A Minibinder for the Plasmid Maintenance System Killer Protein of Arcicella

The surface covered by this binder is a patch of greasy side chains ringed by acidic ones, formed by strands, helices and loops of the plasmid maintenance system killer protein from Arcicella. Proteins of this family are the toxins of toxin-antitoxin pairs. The binder is a minibinder of 71 residues, built mainly from two helices joined by a loop. Every structure and every effect described here was computed, the effects from a structure prediction model's own judgement of the interface, and none was measured.

Target sequence: MIVEFISEELLNLYVGNQKGKPKFQESVLRQYRKVIDLMLSVESIADLRQFKSLNLHALERELVGKFAVRVNMKYRIVFSLIEDEIQIEGILVEDLTDYH

Starting binder sequence: QQQEEEEEEEEEEEELEEAMRRFRILMANYIRFLNRAAKRGPKKSKARRRRKKSLKALLAALKKFKKAKAQ

Co-folded model of the target and the binder:
């Protein structure tokens, strides 16, 4: 699927161009990049649901309409869907954040 | 001491090459989807315009990355 990033920071975390003091441990960034690579390789959200370890789920309240996938015990990727009116074409990566 | 500097330079080159590889993957992904949409016929949808805008942003980020590494 197509993968877009809402911010340059999230893009830079994927490509490996972080500036300043590291915000995330390397193990978190490795898994972040692995999950993004997986998103790029699948053709649909249904394919992504087959990976049970990702714990793909819809979010609620202020984040209604968004989804999360697991990175590790502490972190998740928050994303929304990119649609071409009648089809889901991709994923917009919105945050790499803790579970709170 | 000289051995350590050579190892550090090799690690930096590997990190640069990995970053460039990921930029190329993202660009190829966007181009592939733009080409598939073109095969379905010309559509002026918001999603199609957004993807073209996102490709321009990706190219701009790559240009900034290359400029920073050239120093």
């Amino acid at each position: 699927m197509i993968v877009e990033f809402i911010s340059e920071e999230l893009l830079n975390l994927y490509v490996g161009n972080q500036k300043g003091k590291p915000k995330f441990q390397e193990s978190v960034l490795r898994q972040y990049r692995k999950v993004i690579d997986l998103m790029l390789s699948v053709e649909s959200i249904a394919d992504l649901r087959q990976f049970k370890s990702l714990n793909l789920h819809a979010l609620e309240r202020e984040l209604v309409g968004k989804f999360a996938v697991r990175v590790n015990m502490k972190y998740r990727i928050v994303f929304s869907l990119i649609e071409d009116e009648i089809q889901i074409e991709g994923i917009l990566v919105e945050d790499l954040t803790d579970y709170h | 001491q000289q051995q350590e500097e050579e190892e550090e330079e090799e690690e930096e080159e590997e990190e640069l090459e990995e970053a460039m590889r990921r930029f190329r993957i993202l660009m190829a992904n966007y181009i592939r989807f733009l080409n598939r949409a073109a095969k379905r016929g010309p559509k002026k949808s918001k999603a199609r315009r957004r993807r073209k805008k996102s490709l321009k942003a990706l190219l701009a980020a790559l240009k900034k990355f290359k400029k920073a590494k050239a120093q």

On the target, Ile2, Val3, Glu4 and Phe5 lie on a strand, with Glu89 on another. Glu8, Leu11, Tyr14 and Val15 lie on a helix, and Leu40 on a second one. In the starting design, the binder's first helix set Phe23 against Val15, Leu26 against Phe5, Tyr14 and Leu40, and Tyr30 and Phe33 against the strand. Its second helix placed Ser54 on Glu4, Leu58 on Leu11, and Lys64 in a salt bridge with Glu8. This was the first working design, the one against which a new design was compared until a better one replaced it.

The first design carried Phe33Tyr. Phe33, on the first helix, packed on the target's Met1 and Ile2. The mutation was expected to leave the complex about unchanged, and the working design stayed as it was. Tyr33 still packed on Ile2 but exchanged Met1 for Glu89. Tyrosine keeps the aromatic ring, which probably explains why so little changed.

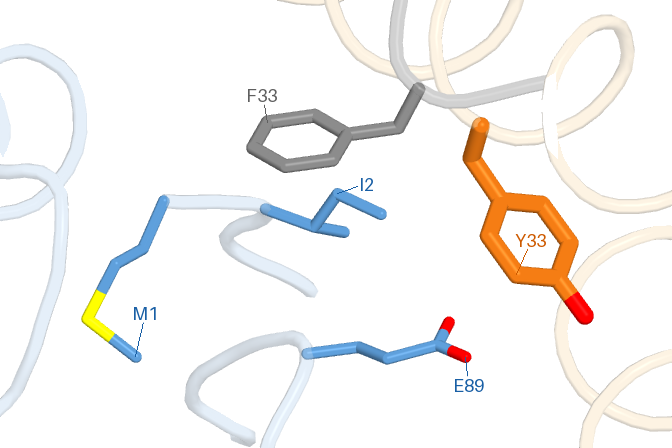
Close-up of Phe33Tyr, with the old side chain in gray, the new one in orange and the target's Met1, Ile2 and Glu89 in blue. Dashes in these pictures mark polar contacts in a single prediction; the description keeps to bonds found in a majority of the models.

The next design carried Ala19Leu. Ala19, near the start of the first helix's contact with the target, only grazed Val15. With leucine there, predicted binding weakened greatly, and alanine was kept. The model gave no reliable placement for the new complex, so no contacts can be read from it. Leucine's bulk was possibly too much for this spot.

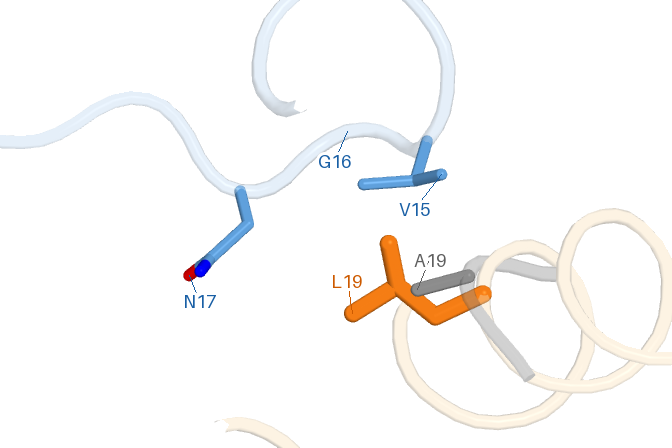
Close-up of Ala19Leu, laid onto the earlier design's pose, with the target's Val15, Gly16 and Asn17.

Ala19Asp was tried at the same position, replacing the same small side chain and its light touch on Val15. In a word, the prediction was much worse, and the mutation was dropped. Again the complex could not be placed reliably. Aspartate is far smaller than leucine, so size is a weaker explanation here; its negative charge, poorly matched to a greasy neighbor, is a likelier one.

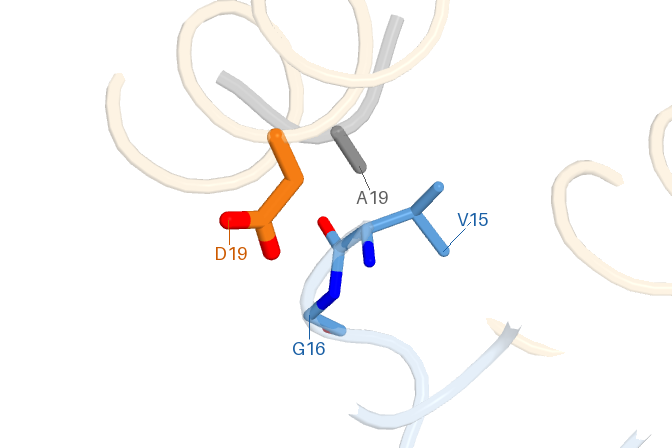
Close-up of Ala19Asp, laid onto the earlier design's pose, with the target's Val15 and Gly16.

Another design combined Ala19Thr, Asn29Lys and Ala61Gln. Ala19 grazed Val15; Asn29 hydrogen-bonded to the backbone of Met1 and packed on Leu40; Ala61, on the second helix, lightly touched Glu8 and Leu11. For the three together, the model expected binding to fall a long way, and none was carried forward. It offered no trustworthy pose. Lysine could have cost the contacts made by Asn29, but the combination cannot show which mutation did the harm.

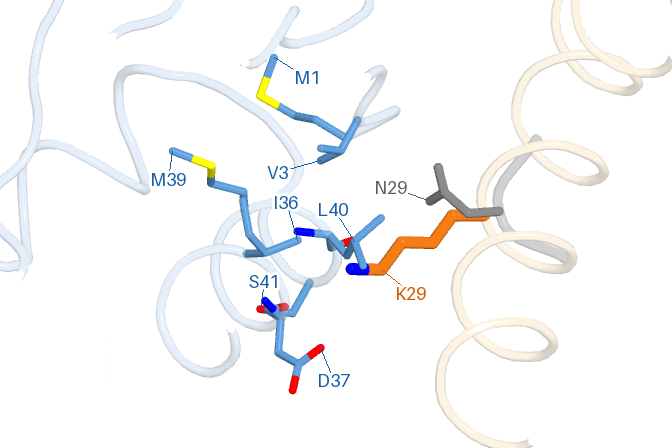
Close-up of Asn29Lys, laid onto the earlier design's pose, with the target's Met1, Val3, Ile36, Asp37, Met39, Leu40 and Ser41.

Tyr30Phe came next. Tyr30 sat in the middle of the first helix's contact with the strand, packing on Ile2, Val3 and Glu4 and hydrogen-bonding to the backbone of Val3. Predicted affinity was lower than that of the working design, which therefore kept its tyrosine. The new pose was too uncertain to read. Phenylalanine keeps the ring but lacks the hydroxyl, so the lost hydrogen bond is the probable cause.

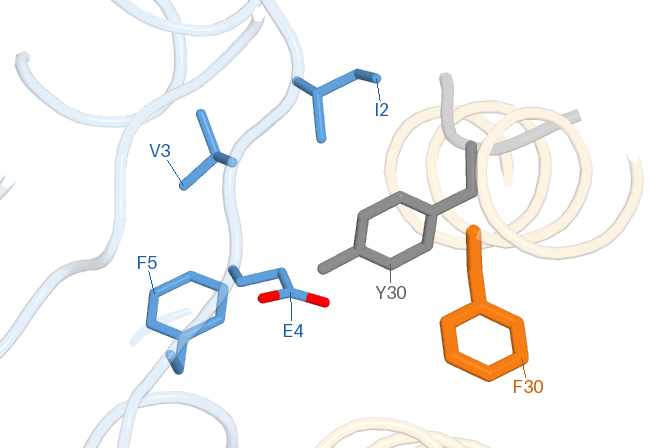
Close-up of Tyr30Phe, with the target's Ile2, Val3, Glu4 and Phe5.

Glu18Val changed the residue just before Ala19. Glu18 made only a slight contact with Val15. The mutation was expected to weaken the complex greatly, and it was not kept. No dependable pose came with it. Valine might seem a fair partner for another valine, and the contacts do not explain the size of the loss.

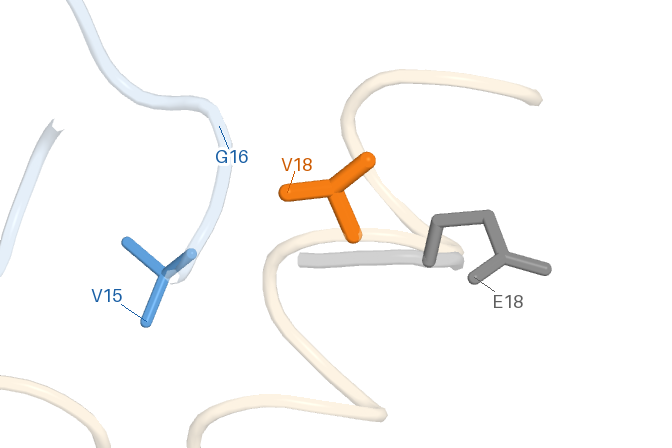
Close-up of Glu18Val, laid onto the earlier design's pose, with the target's Val15 and Gly16.

A further triple design joined Phe23Tyr, Arg51Glu and Ala61Ile. Phe23 packed on Val15, Arg51 of the second helix packed on Ile2, and Ala61 lightly touched Glu8 and Leu11. With all three in place, predicted binding weakened severely, and the working design was left alone. The interface could not be modelled with confidence. Arg51Glu put a negative charge near the acidic Glu4 and Glu89, a plausible source of repulsion, though the other two mutations may share the blame.

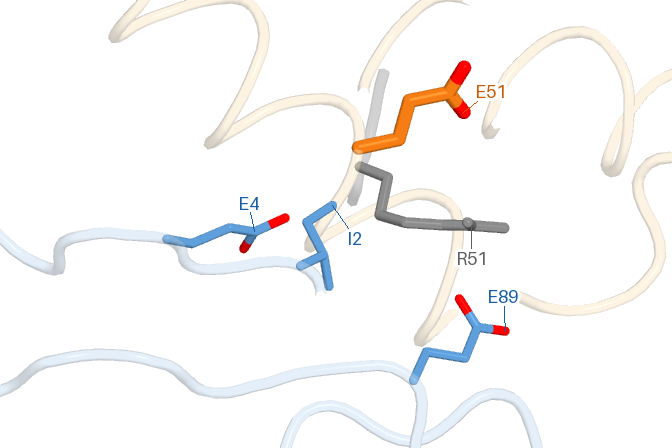
Close-up of Arg51Glu, laid onto the earlier design's pose, with the target's Ile2, Glu4 and Glu89.

Phe33Tyr returned in a design with Ala47Ser and Ala61Gln. Phe33 packed on Met1 and Ile2, Ala47 at the start of the second helix packed on Asp84, and Ala61 had its light touch on Glu8 and Leu11. The prediction, in a word, was worse, and all three were set aside. No firm contacts emerged. Phe33Tyr alone had made little difference, so the loss may lie with the other two or with the combination; the contacts do not say.

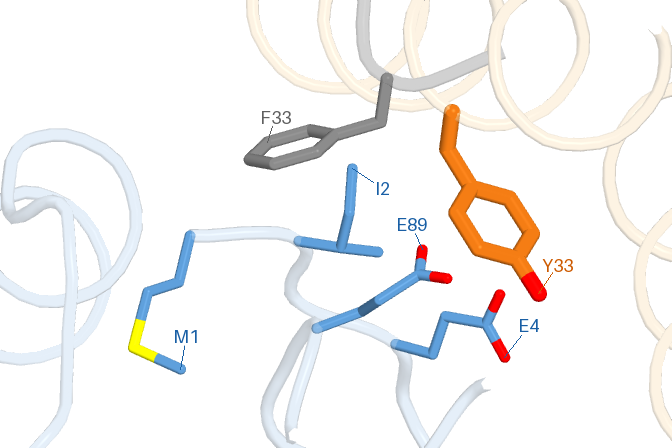
Close-up of Phe33Tyr, with the target's Met1, Ile2, Glu4 and Glu89.

The next design held Asn29Tyr, Arg40Ser and Ser54Arg. Asn29 bonded to the backbone of Met1 and packed on Leu40, Arg40 hydrogen-bonded to Gln87, and Ser54 both packed on and hydrogen-bonded to Glu4. For this set the model expected a large fall in binding, and nothing was carried forward. The complex had no reliable pose. All three original residues made polar contacts that were put at risk, but their shares cannot be separated here.

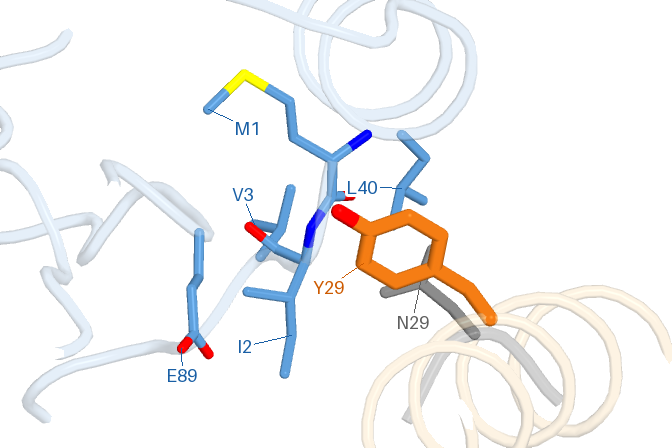
Close-up of Asn29Tyr, laid onto the earlier design's pose, with the target's Met1, Ile2, Val3, Leu40 and Glu89.

Ser54Arg was then made by itself, replacing the serine that packed on Glu4 and hydrogen-bonded to it. Predicted affinity was far lower than the working design's, and serine stayed. The pose was again unreliable. Arginine's positive charge should suit Glu4, so charge is an unlikely culprit; the much larger side chain may simply not have fitted.

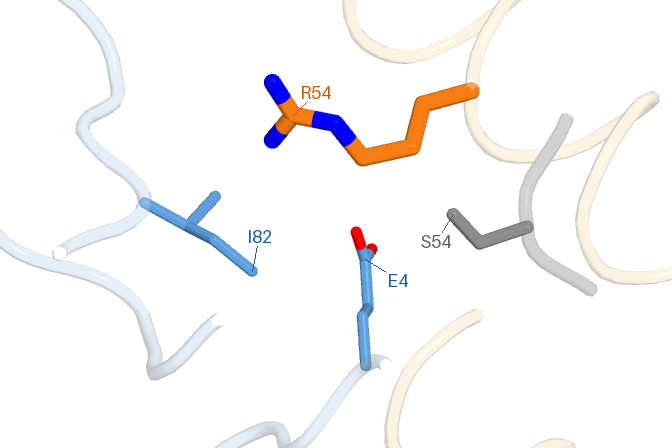
Close-up of Ser54Arg, laid onto the earlier design's pose, with the target's Glu4 and Ile82.

Ala19Thr was also made alone, in place of the alanine that grazed Val15. The mutation was expected to strengthen the complex, and it became part of the working design. Thr19 packed on Val15 and hydrogen-bonded to that residue's backbone. Threonine is smaller than leucine and, unlike aspartate, uncharged, which probably let it add a polar contact without crowding or stray charge.

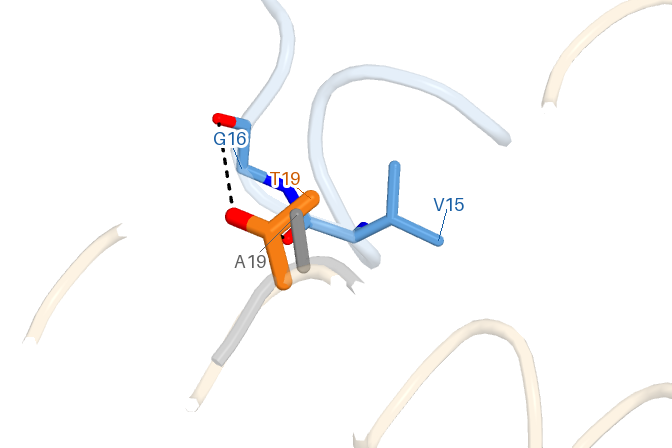
Close-up of Ala19Thr, with the target's Val15 and Gly16.

On this new working design, Glu18Asp, Arg22Asn and Phe23Leu were combined. Glu18 had no steady contact with the target. Arg22 packed on Tyr14, Val15 and Arg33 and hydrogen-bonded to the backbone of Val15, despite lying near the like charge of Arg33. Phe23 packed on Val15. With the three mutations, predicted binding weakened greatly, and none was retained. The model could not settle the complex. Shorter side chains at 22 and 23 would probably reach less of the target, but the design does not isolate either one.

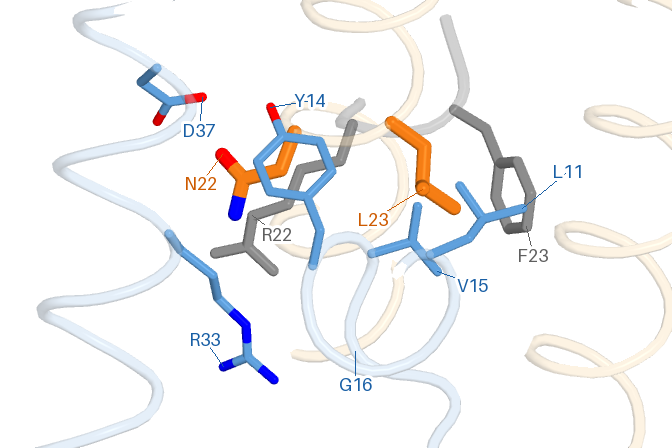
Close-up of Arg22Asn and Phe23Leu, laid onto the earlier design's pose, with the target's Leu11, Tyr14, Val15, Gly16, Arg33 and Asp37.

Ala61Gln was next tested singly, where alanine lightly touched Glu8 and Leu11. In a word, the prediction was neutral, and alanine remained. Gln61 hydrogen-bonded to Glu8 and packed on Leu11, but Lys64 lost its salt bridge with Glu8. The gain and the loss probably offset each other.

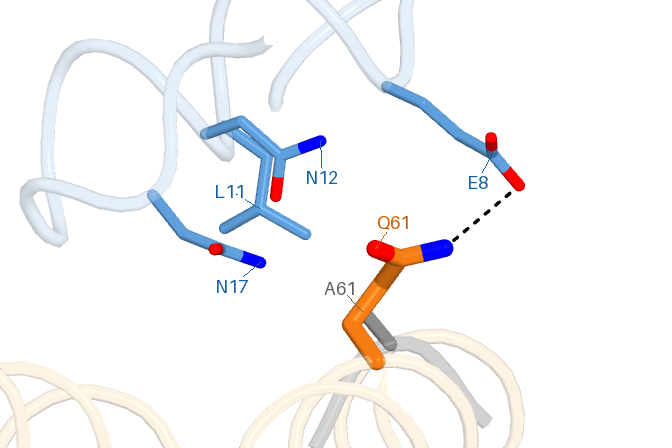
Close-up of Ala61Gln, with the target's Glu8, Leu11, Asn12 and Asn17.

Phe23Glu replaced the aromatic residue that packed on Val15. The model expected binding to fall steeply, and phenylalanine was kept. No confident contacts remained to describe. A charged side chain is a poor substitute for a greasy ring against valine, which likely accounts for the loss.

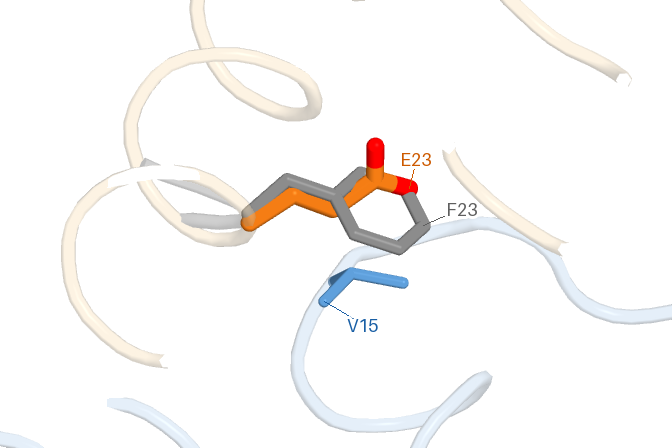
Close-up of Phe23Glu, with the target's Val15.

Leu26Arg, Ala47Leu and Arg51Gln were made together. Leu26 packed on Phe5, Tyr14 and Leu40; Ala47 packed on Asp84; Arg51 now packed on Ile2 and Glu4 and formed salt bridges with Glu4 and Glu89. Predicted affinity was far lower than that of the working design, which did not change. Its new pose could not be trusted. A charge at 26 among greasy neighbors and the loss of one at 51 both look costly, but either could have dominated.

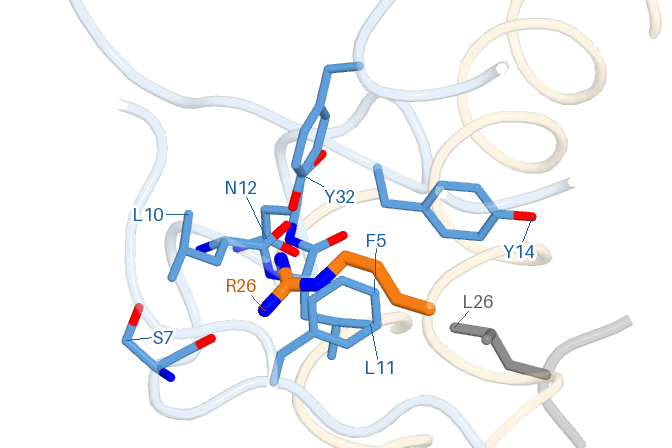
Close-up of Leu26Arg, laid onto the earlier design's pose, with the target's Phe5, Ser7, Leu10, Leu11, Asn12, Tyr14 and Tyr32.

Another combination was Asn35Asp, Pro42Leu and Ala47Ser. Asn35 and Pro42 had no steady contact with the target, while Ala47 packed on Asp84. Together they were expected to strengthen the complex, and all three joined the working design. Ser47 kept its packing on Asp84 and added a hydrogen bond to Glu89. Tyr30 gained a hydrogen bond to Glu4, while Ser54 lost its packing there. The new polar contacts may explain the gain, but the mutations were not tested apart.

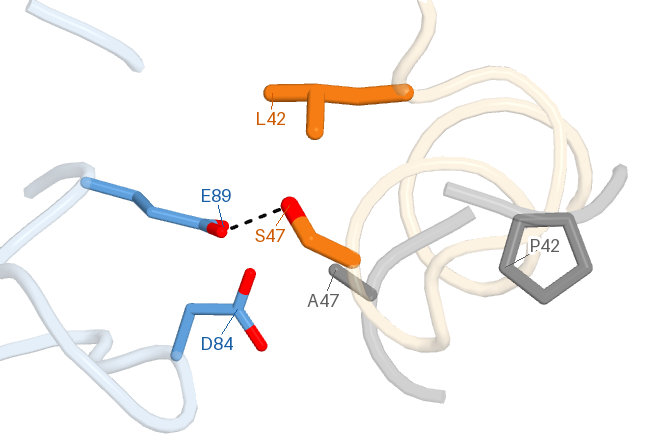
Close-up of Ala47Ser and Pro42Leu, with the target's Asp84 and Glu89.

Phe33Tyr was tried once more on the updated background, where Phe33 packed on Ile2 and Glu89. With tyrosine, predicted binding held about steady, and phenylalanine stayed. Tyr33 kept both contacts and added a hydrogen bond to Glu89. That bond brought no clear predicted benefit, perhaps because the ring already did most of the work.

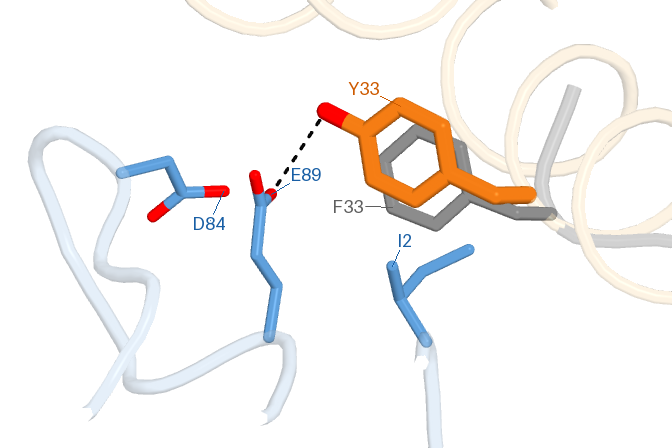
Close-up of Phe33Tyr, with the target's Ile2, Asp84 and Glu89.

One more design joined Glu18Ile, Leu26Lys and Lys64Arg. Glu18 grazed Val15, Leu26 packed on Phe5, Tyr14 and Leu40, and Lys64 held its salt bridge with Glu8 while lying near the like charge of Lys19. The prediction was much worse, and all three were rejected. The complex had no dependable pose. Lysine among the greasy partners of Leu26 is a reasonable suspect, but not an isolated one.

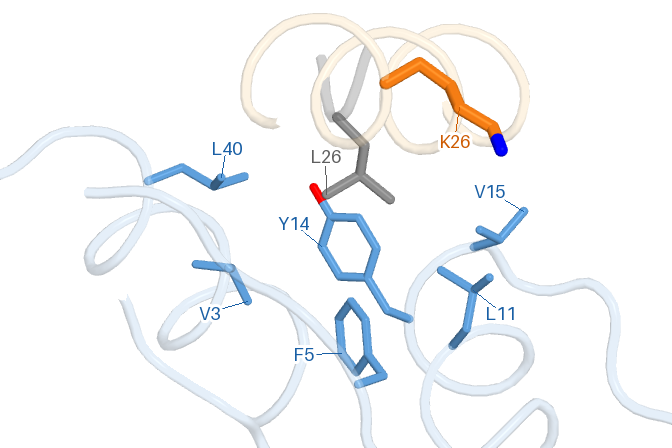
Close-up of Leu26Lys, with the target's Val3, Phe5, Leu11, Tyr14, Val15 and Leu40.

The best design overall was therefore the starting binder with Ala19Thr, Asn35Asp, Pro42Leu and Ala47Ser, predicted to bind far better than the start.

Final binder sequence: QQQEEEEEEEEEEEELEETMRRFRILMANYIRFLDRAAKRGLKKSKSRRRRKKSLKALLAALKKFKKAKAQ

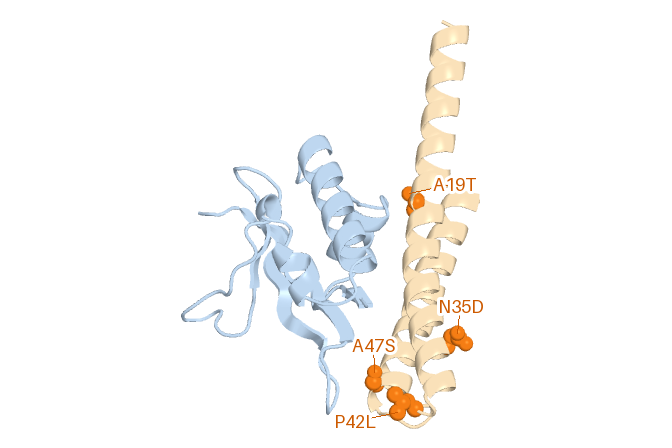
The whole final complex, with the target in pale blue, the binder in pale orange, and the side chains that differ from the start as orange spheres.

The predictions favor a binder that meets this target's greasy patch with greasy side chains and its acidic rim with polar or positive ones. On the first helix, position 19 favored a small, uncharged side chain able to hydrogen-bond, as threonine did; leucine and aspartate both fared badly. Position 23 favored an aromatic ring against Val15 and did not tolerate glutamate. Position 30 favored tyrosine, hydroxyl included, while position 33 accepted either phenylalanine or tyrosine. Leucine at 26 suited Phe5, Tyr14 and Leu40, and positive charges there appeared only in failed combinations. Glu18 was best left alone, for reasons the contacts do not reveal.

On the second helix, position 54 favored a small serine beside Glu4 over a bulky arginine. Arg51 and Lys64 supplied positive charges to Glu4, Glu89 and Glu8, and changes to them fared badly, though only in company with others. Serine at 47 looked helpful, but its share of the gain is unproven. The main things to avoid are charge against the greasy patch, bulk where the fit is close, and a new contact that costs an old one, as glutamine at 61 showed.